# Fitting a minibinder to a tail fiber assembly protein

The surface this binder covers on the Achromobacter tail fiber assembly protein is largely nonpolar: an alanine-rich helix bearing a tyrosine, flanked by proline-rich loops, with a basic strand at one edge.

Target sequence: MEKIVSQLDAEGFFIGAVTAHPSPLESGVFHIPGGAVDALPPDPAEPGKRYAWQQDRWVEKALPEFPEPALPTEEQRRAAAVAYRDALLAHATLRIDPLNDAIALDIATDEERTALAAWRLYRVAVARADIEQDPVQWPLLPSLP

Starting minibinder, 63 residues: DENDYIQVEIFLNTFDDVSEEEKKRILEFLKDYGLFERVRKSGYNPFYLEVLIRFILRLIRSQ

A model of the two together, with the target as the first chain:
Amino acid sequence: MEKIVSQLDAEGFFIGAVTAHPSPLESGVFHIPGGAVDALPPDPAEPGKRYAWQQDRWVEKALPEFPEPALPTEEQRRAAAVAYRDALLAHATLRIDPLNDAIALDIATDEERTALAAWRLYRVAVARADIEQDPVQWPLLPSLP
Amino acid sequence: DENDYIQVEIFLNTFDDVSEEEKKRILEFLKDYGLFERVRKSGYNPFYLEVLIRFILRLIRSQ
Repeated sequence: MEKIVSQLDAEGFFIGAVTAHPSPLESGVFHIPGGAVDALPPDPAEPGKRYAWQQDRWVEKALPEFPEPALPTEEQRRAAAVAYRDALLAHATLRIDPLNDAIALDIATDEERTALAAWRLYRVAVARADIEQDPVQWPLLPSLP
Repeated sequence: DENDYIQVEIFLNTFDDVSEEEKKRILEFLKDYGLFERVRKSGYNPFYLEVLIRFILRLIRSQ
């Protein structure tokens, strides 16, 4: 009924699968979304490659070279690490605060108590991460909900 | 893997000029082109992540 087709960017490279819907006016005709081609996505896509639609086939291309920024100064690298640490702390706090509320109201489940302990350990580890290392060794997120 | 996805998602949430739809598309791009391995090997370096994400965002917005 519907078919999967391939969205391209402005330079003709595959950027995702999209759905084409059948034409209500013509049997066997599909409305191809703007910027898409009537072809299945490239399969398999190799890591580190992109695919251009050329002459009715996918042509594998290297990803374009990233812009070569100057290496960050130590100040820039440290500032980025601090910003990311703060984001991780904020995330952990969003997970911790409702668990604290459940304990304070004496309605916490055993699972919630275990999760709180895990998130607190995580938050302390993030706060203590050595931002002078390159790369910084960020703690893994708790596997709990 | 799932930890990689969440770690990058947390980083994407520090961007105030990227929509939720664009964040989803960036994460899908990283998955589809195998770029999570590069991110992991960088140690989730925030400078590297920003460069990579801005590159992907330009590709997405060019359509």

Every structure and binding verdict here comes from calculation, with no experiment behind it. Each trial makes substitutions in the parent sequence, the best binder so far, and they carry forward only if the variant is favored over it.

## The target helix and the strand edge

What happens with S to T at position 42 and P to S at position 46? Predicted binding stays about the same. Binder P46 rests against target A80 and Y84. Serine gives up the tyrosine contact but hydrogen-bonds to the target's A80 backbone, which may compensate. Position 42 only grazes target P135 either way.

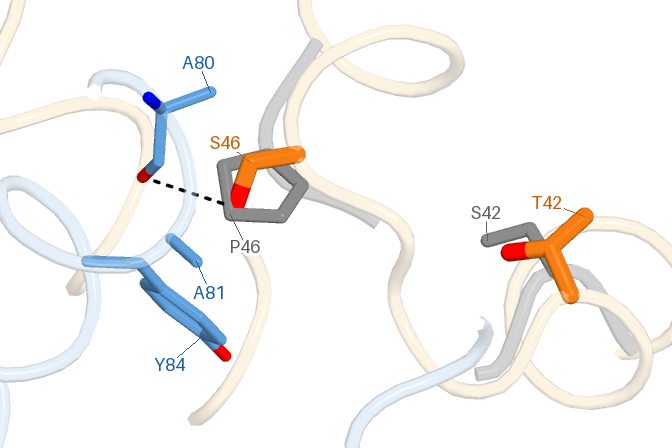
P to S at position 46 and S to T at position 42, with old side chains gray, new ones orange, and target A80, A81 and Y84 blue. In every panel, a dashed line is a polar contact in that particular model; some don't hold up in repeat predictions, and the text doesn't count them.

How does N to Q at position 3 fare alongside Y to H at position 33? The calculation has no real preference. The longer binder Q3 reaches target L140 and L141, hydrogen-bonding to the latter's backbone. Binder H33 keeps the tyrosine's bond to the target F14 backbone but loses its links to target G48 and K49.

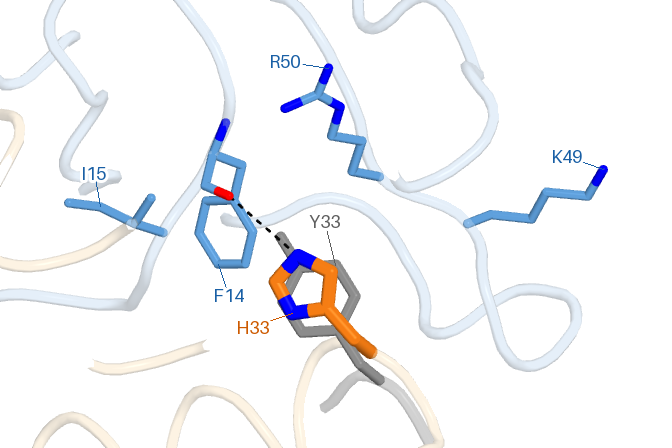
Y to H at position 33, near target F14, I15, K49 and R50.

What if N to Q at position 3 comes with L to I at position 59? Affinity is expected to change little. Binder Q3 again engages target L140 and L141, while position 59 loses its faint touch on target D9 and R50. An added hydrogen bond does not guarantee a better design.

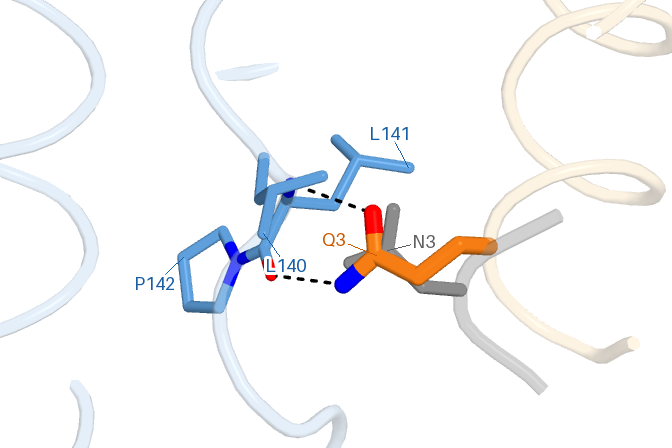
N to Q at position 3, beside target L140, L141 and P142.

Does Y to H at position 33 matter alone? By the model, this variant is about as likely to bind. Histidine lies against target I15 and R50 and preserves the backbone pairing with target G48. The lost bond to target F14 therefore seems dispensable.

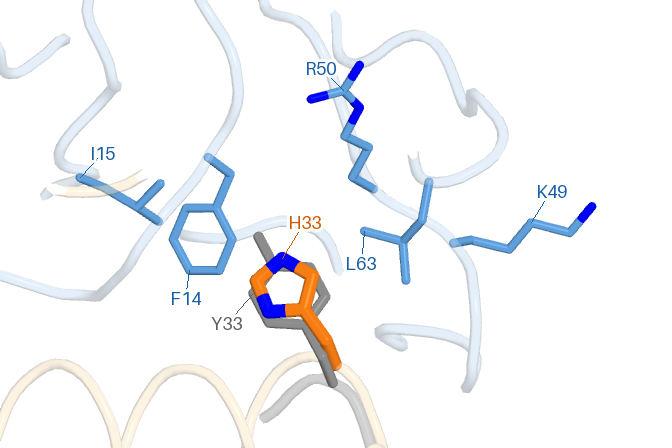
Y to H at position 33, among target F14, I15, K49, R50 and L63.

What about D to E at position 32 with L to I at position 52? The pair is expected neither to help nor to hurt. Binder E32 reaches target F14, but the branched I52 only brushes target F66, where leucine sits snugly. Gain and loss may cancel.

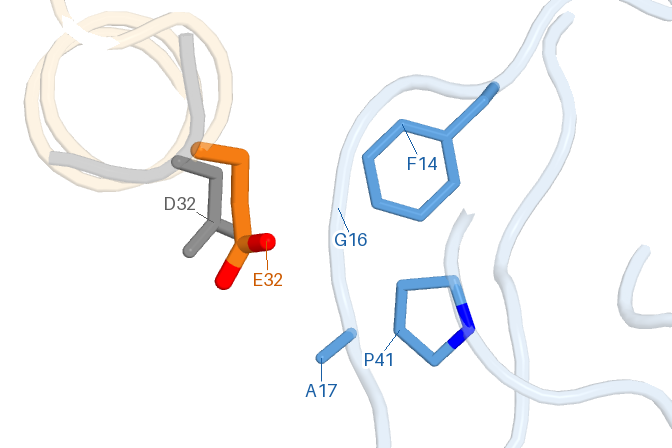
D to E at position 32, with target F14, G16, A17 and P41.

Do D to Y at position 32 and Y to F at position 48 make a difference? The prediction is essentially level. Binder Y32 settles against target F14 and P44, while neither ring at position 48 holds a steady contact. Covering more of this edge brings no evident reward.

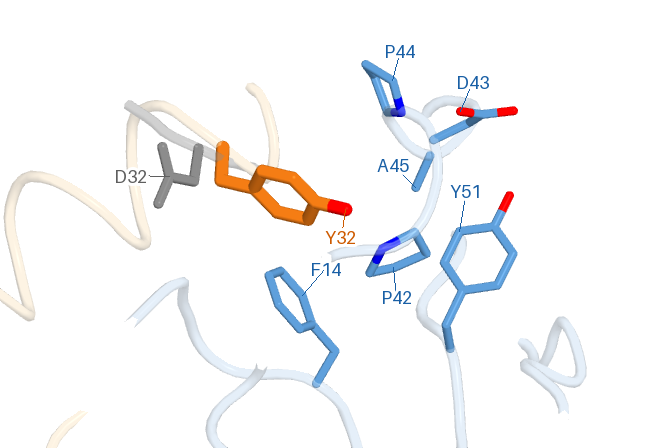
D to Y at position 32, near target F14, P44 and A45.

## The proline-rich loop and neighboring helix

What follows from D to L at position 32 and F to E at position 55? Predicted affinity is roughly unchanged. Binder L32 merely skims target F14. Glutamate at position 55 loses the ring's contact with target P64 but still meets target F66, perhaps through its nonpolar stem.

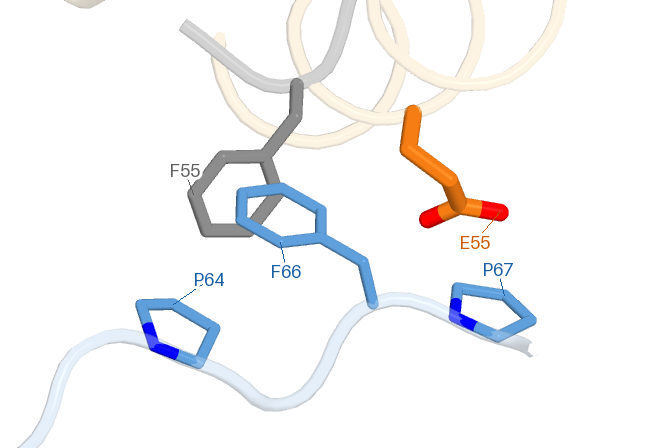
F to E at position 55, beside target P64, F66 and P67.

How do F to M at position 11 and F to Y at position 47 compare with the parent sequence? The calculation rates them about equally. Binder M11 still covers target Y84, and binder Y47 still lies on target P69 and P72, so both appear to fill the existing roles.

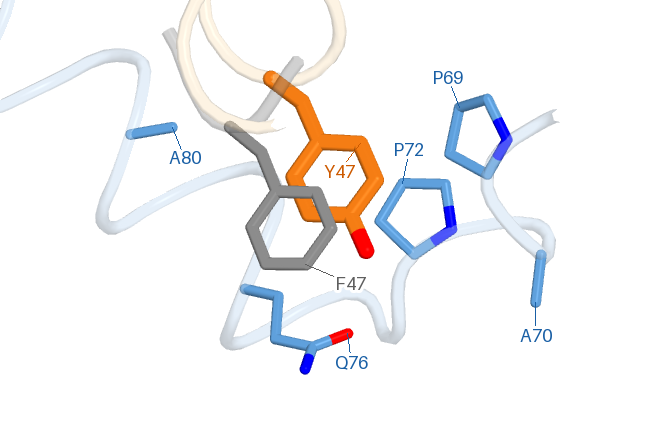
F to Y at position 47, with target P69, A70, P72 and Q76.

What is the effect of I to E at position 10 with Y to L at position 33? It is expected to hurt. The variant cannot be placed reliably, so its contacts are unknown. In the parent sequence, I10 nestles against target A87, L88 and H91. Burying a charge there is plausibly costly, though removing the ring at position 33 may contribute.

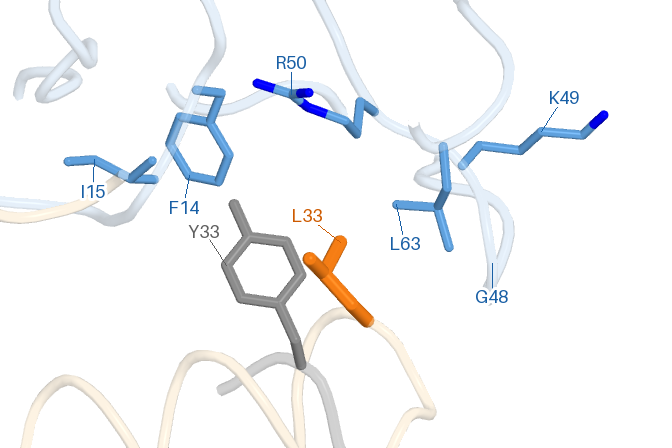
Y to L at position 33, with target F14, G48, K49 and R50.

And F to W at position 47 by itself? This substitution is expected to enhance affinity, and it enters the parent sequence. Tryptophan leaves target P69, keeps target P72, reaches target Q76 and hydrogen-bonds to the target's A70 backbone. Its indole offers a broad face and an NH donor, a combination that seems to fit this loop better than phenylalanine or tyrosine.

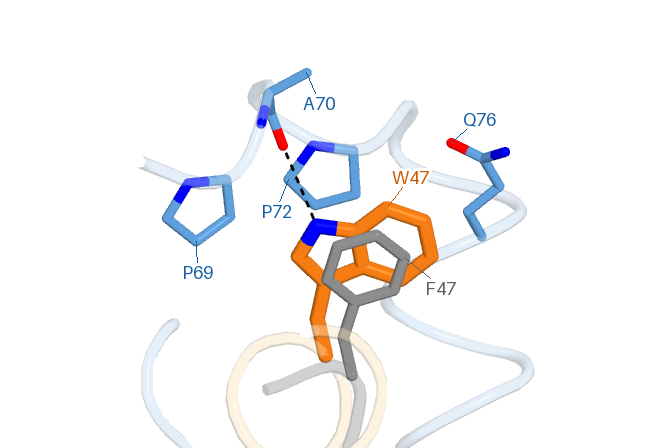
F to W at position 47, beside target P69, A70, P72 and Q76.

Where do V to K at position 51 and Q to S at position 63 lead? The calculation favors the pair, and both carry forward. Valine touches target P69, whereas lysine spans target F66 and P69, probably using its long hydrocarbon stem. Binder Y48 now meets the same residues, although binder L35 and R38 let go of target F66. Binder position 63 remains marginal, so the contacts point toward lysine without isolating it.

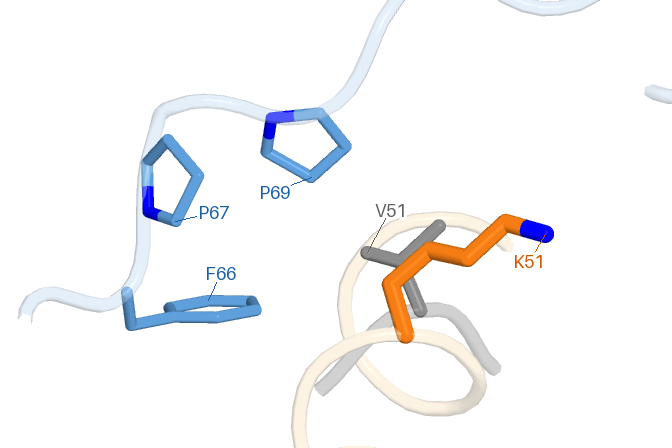
V to K at position 51, with target F66, P67 and P69.

How does the model treat I to K at position 6 together with P to K at position 46? It finds binding far less likely and gives no dependable arrangement for the complex. In the parent sequence, I6 leans on target L141 and P46 fits against target A80 and Y84. Long, charged side chains may disrupt either nonpolar contact.

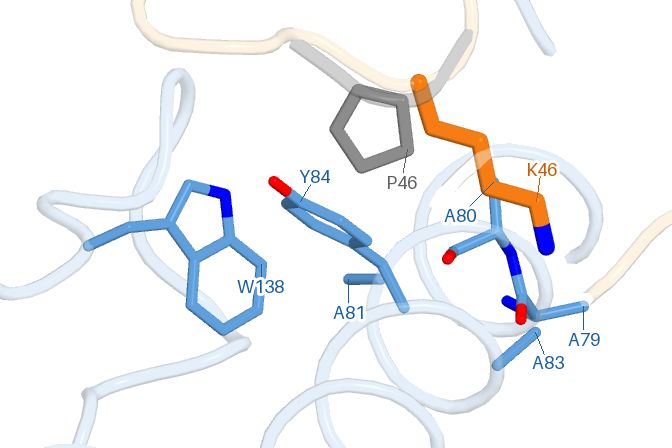
P to K at position 46, overlaid on the parent sequence's pose, near target A80, Y84 and W138.

## The target's C-terminal stretch and loop contacts

What comes of N to Q at position 3 with Q to R at position 7? Together they are expected to help, and both join the parent sequence. Binder R7 hydrogen-bonds to the backbone of target W138 and P139, while its own backbone bonds to target Y84. Arginine's reach and multiple donors suit exposed carbonyls. Binder Q3 engages target L140 and L141 as in its earlier, neutral pairings, suggesting that arginine or the combination makes the difference.

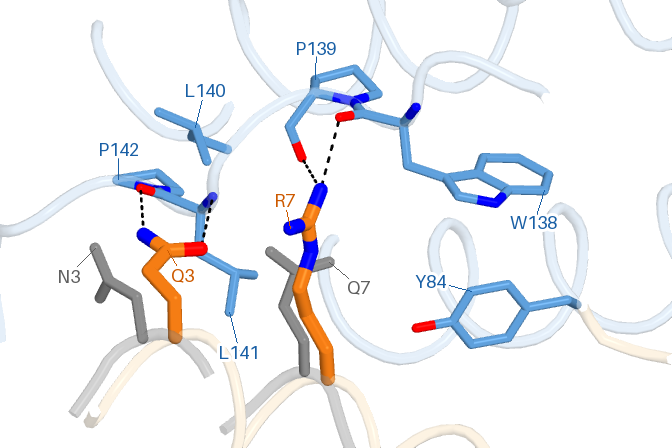
Q to R at position 7 and N to Q at position 3, with target Y84 and W138 through P142.

What about R to H at position 7 plus L to F at position 35? This variant is disfavored by the calculation. Histidine retains contact with target Y84 and L141 but lacks arginine's bonds to target W138 and P139. Binder Y44 also loses its backbone bond to target W138. A new contact between binder F35 and target L63 apparently cannot compensate.

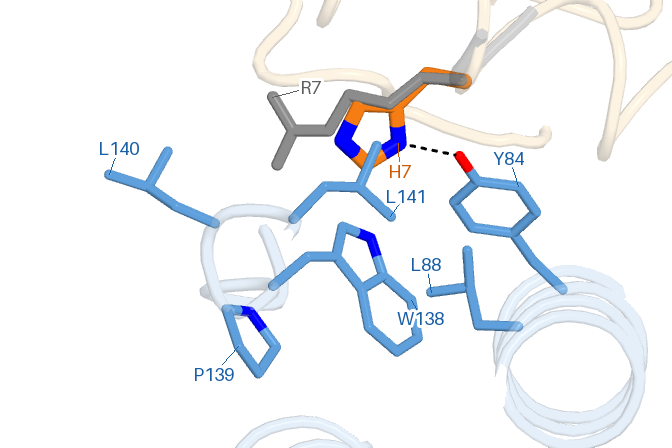
R to H at position 7, among target Y84, W138, P139 and L141.

Does L to T at position 52 change anything? It is expected to reduce affinity. Threonine still touches target F66, but binder Y48 loses that ring, and binder F55 trades target E65 for P67. A smaller, more polar side chain probably supports this hydrophobic cluster less well.

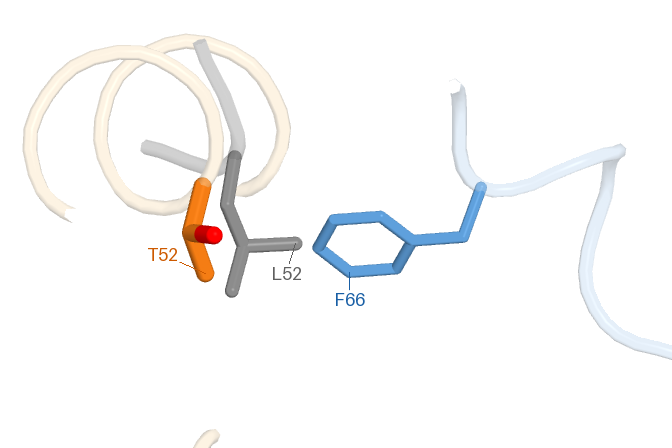
L to T at position 52, beside target F66.

What if R to H at position 7 accompanies F to Y at position 55? Binding is less likely, by the model. Binder Y55 adds hydrogen bonds to the backbone of target P64 and E65, but histidine again misses target W138 and P139. That shared loss makes position 7 the likelier cause in both histidine variants.

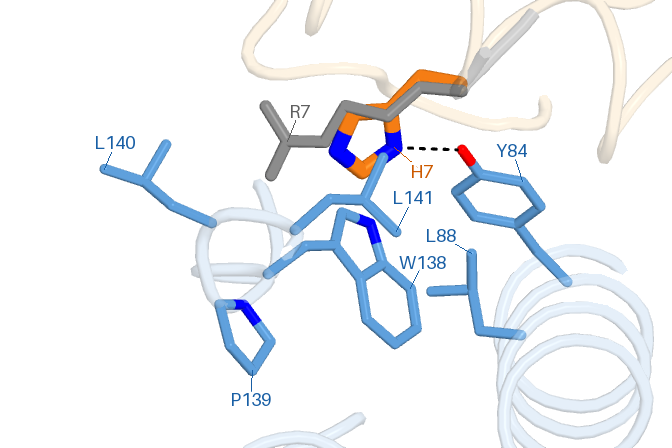
R to H at position 7, with target Y84, L88, W138 and P139.

## Around the target's helical tyrosine and strand

How do I to Q at position 6 and L to M at position 49 fare? They are expected to enhance affinity, and the parent sequence takes both. Binder Q6 maintains the contact with target L141. Flexible M49 reaches target Y84, where leucine has no consistent partner, and binder R7 gains target L140. Fuller coverage of the tyrosine is a plausible explanation, though neither substitution is tested alone.

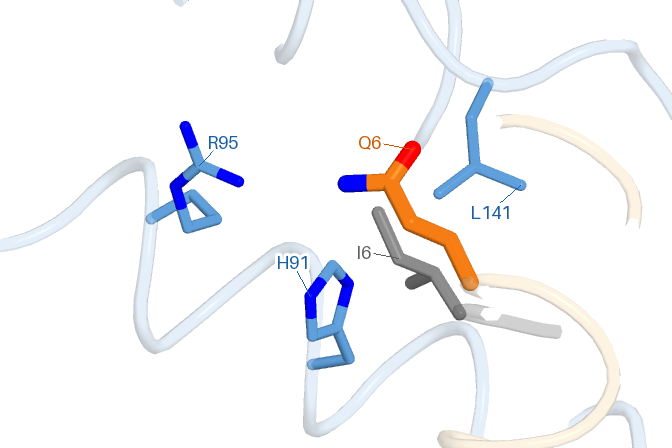
I to Q at position 6, near target H91, R95 and L141.

What results from Y to H at position 33 with L to F at position 35? The prediction hardly moves, so the parent sequence stays. Binder H33 keeps target R50 and exchanges target K49 for L63, which binder F35 also touches. Binder R38 gains a bond to the target F66 backbone. The contacts do not explain why these additions bring no benefit.

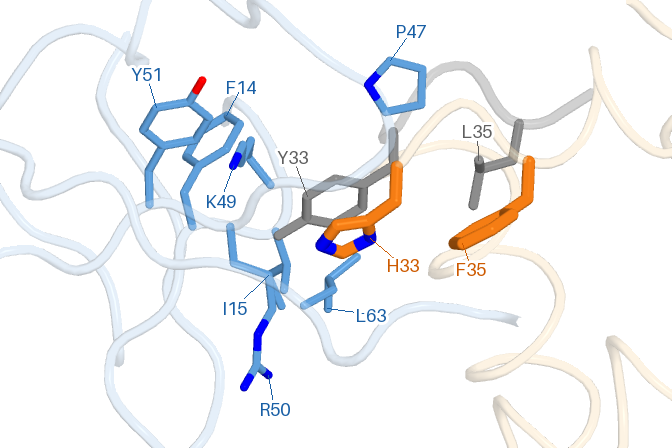
Y to H at position 33 and L to F at position 35, with target K49, R50 and L63.

What happens with P to M at position 46 and M to Y at position 49? The calculation strongly disfavors them. The binder shifts on the target: M46 keeps target Y84 but loses target A80, and Y49 finds no stable contact. Farther away, binder R7 slips off target L140 and L141. Added bulk near the target helix may be displacing the binder, with either substitution potentially responsible.

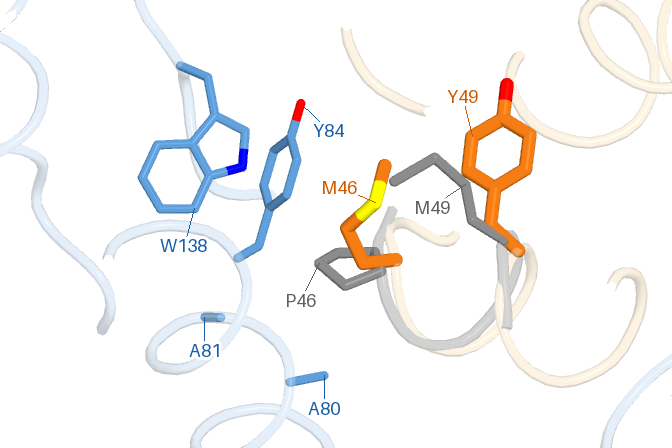
P to M at position 46 and M to Y at position 49, near target A80, A81, Y84 and W138.

## The whole interface

The best design carries Q3, Q6, R7, W47, M49, K51 and S63 as its changes from the start. It is far more likely to bind, by the model, and its interface is predicted with confidence.

Final sequence: DEQDYQRVEIFLNTFDDVSEEEKKRILEFLKDYGLFERVRKSGYNPWYMEKLIRFILRLIRSS

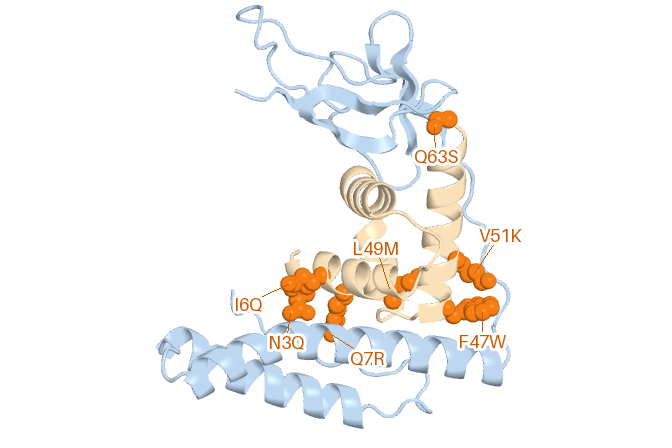
The final complex, with the target pale blue, the binder pale orange, and side chains that differ from the start as orange spheres.

The predictions favor nonpolar coverage of the target helix, bordered by hydrogen bonds to loop backbones. Along the helix, binder I10 covers target A87, L88 and H91, while binder F11, P46 and M49 gather around target Y84. Position 46 appears to suit a compact residue such as proline or serine.

At the proline-rich loop, the best-supported choice is tryptophan at binder position 47, bonding to target A70. Around target F66, the predictions favor a hydrophobic residue at binder position 52 and, on paired evidence, a long side chain such as lysine at 51. At the target's C-terminal stretch, they favor arginine at binder position 7, accompanied by glutamines at 3 and 6.

The model argues against threonine at binder position 52. From paired substitutions, it also cautions against glutamate at 10, histidine at 7, lysines at 6 and 46, and added bulk at 46 and 49. Extra contacts from binder positions 32, 33 and 35 bring no predicted advantage in the variants tried.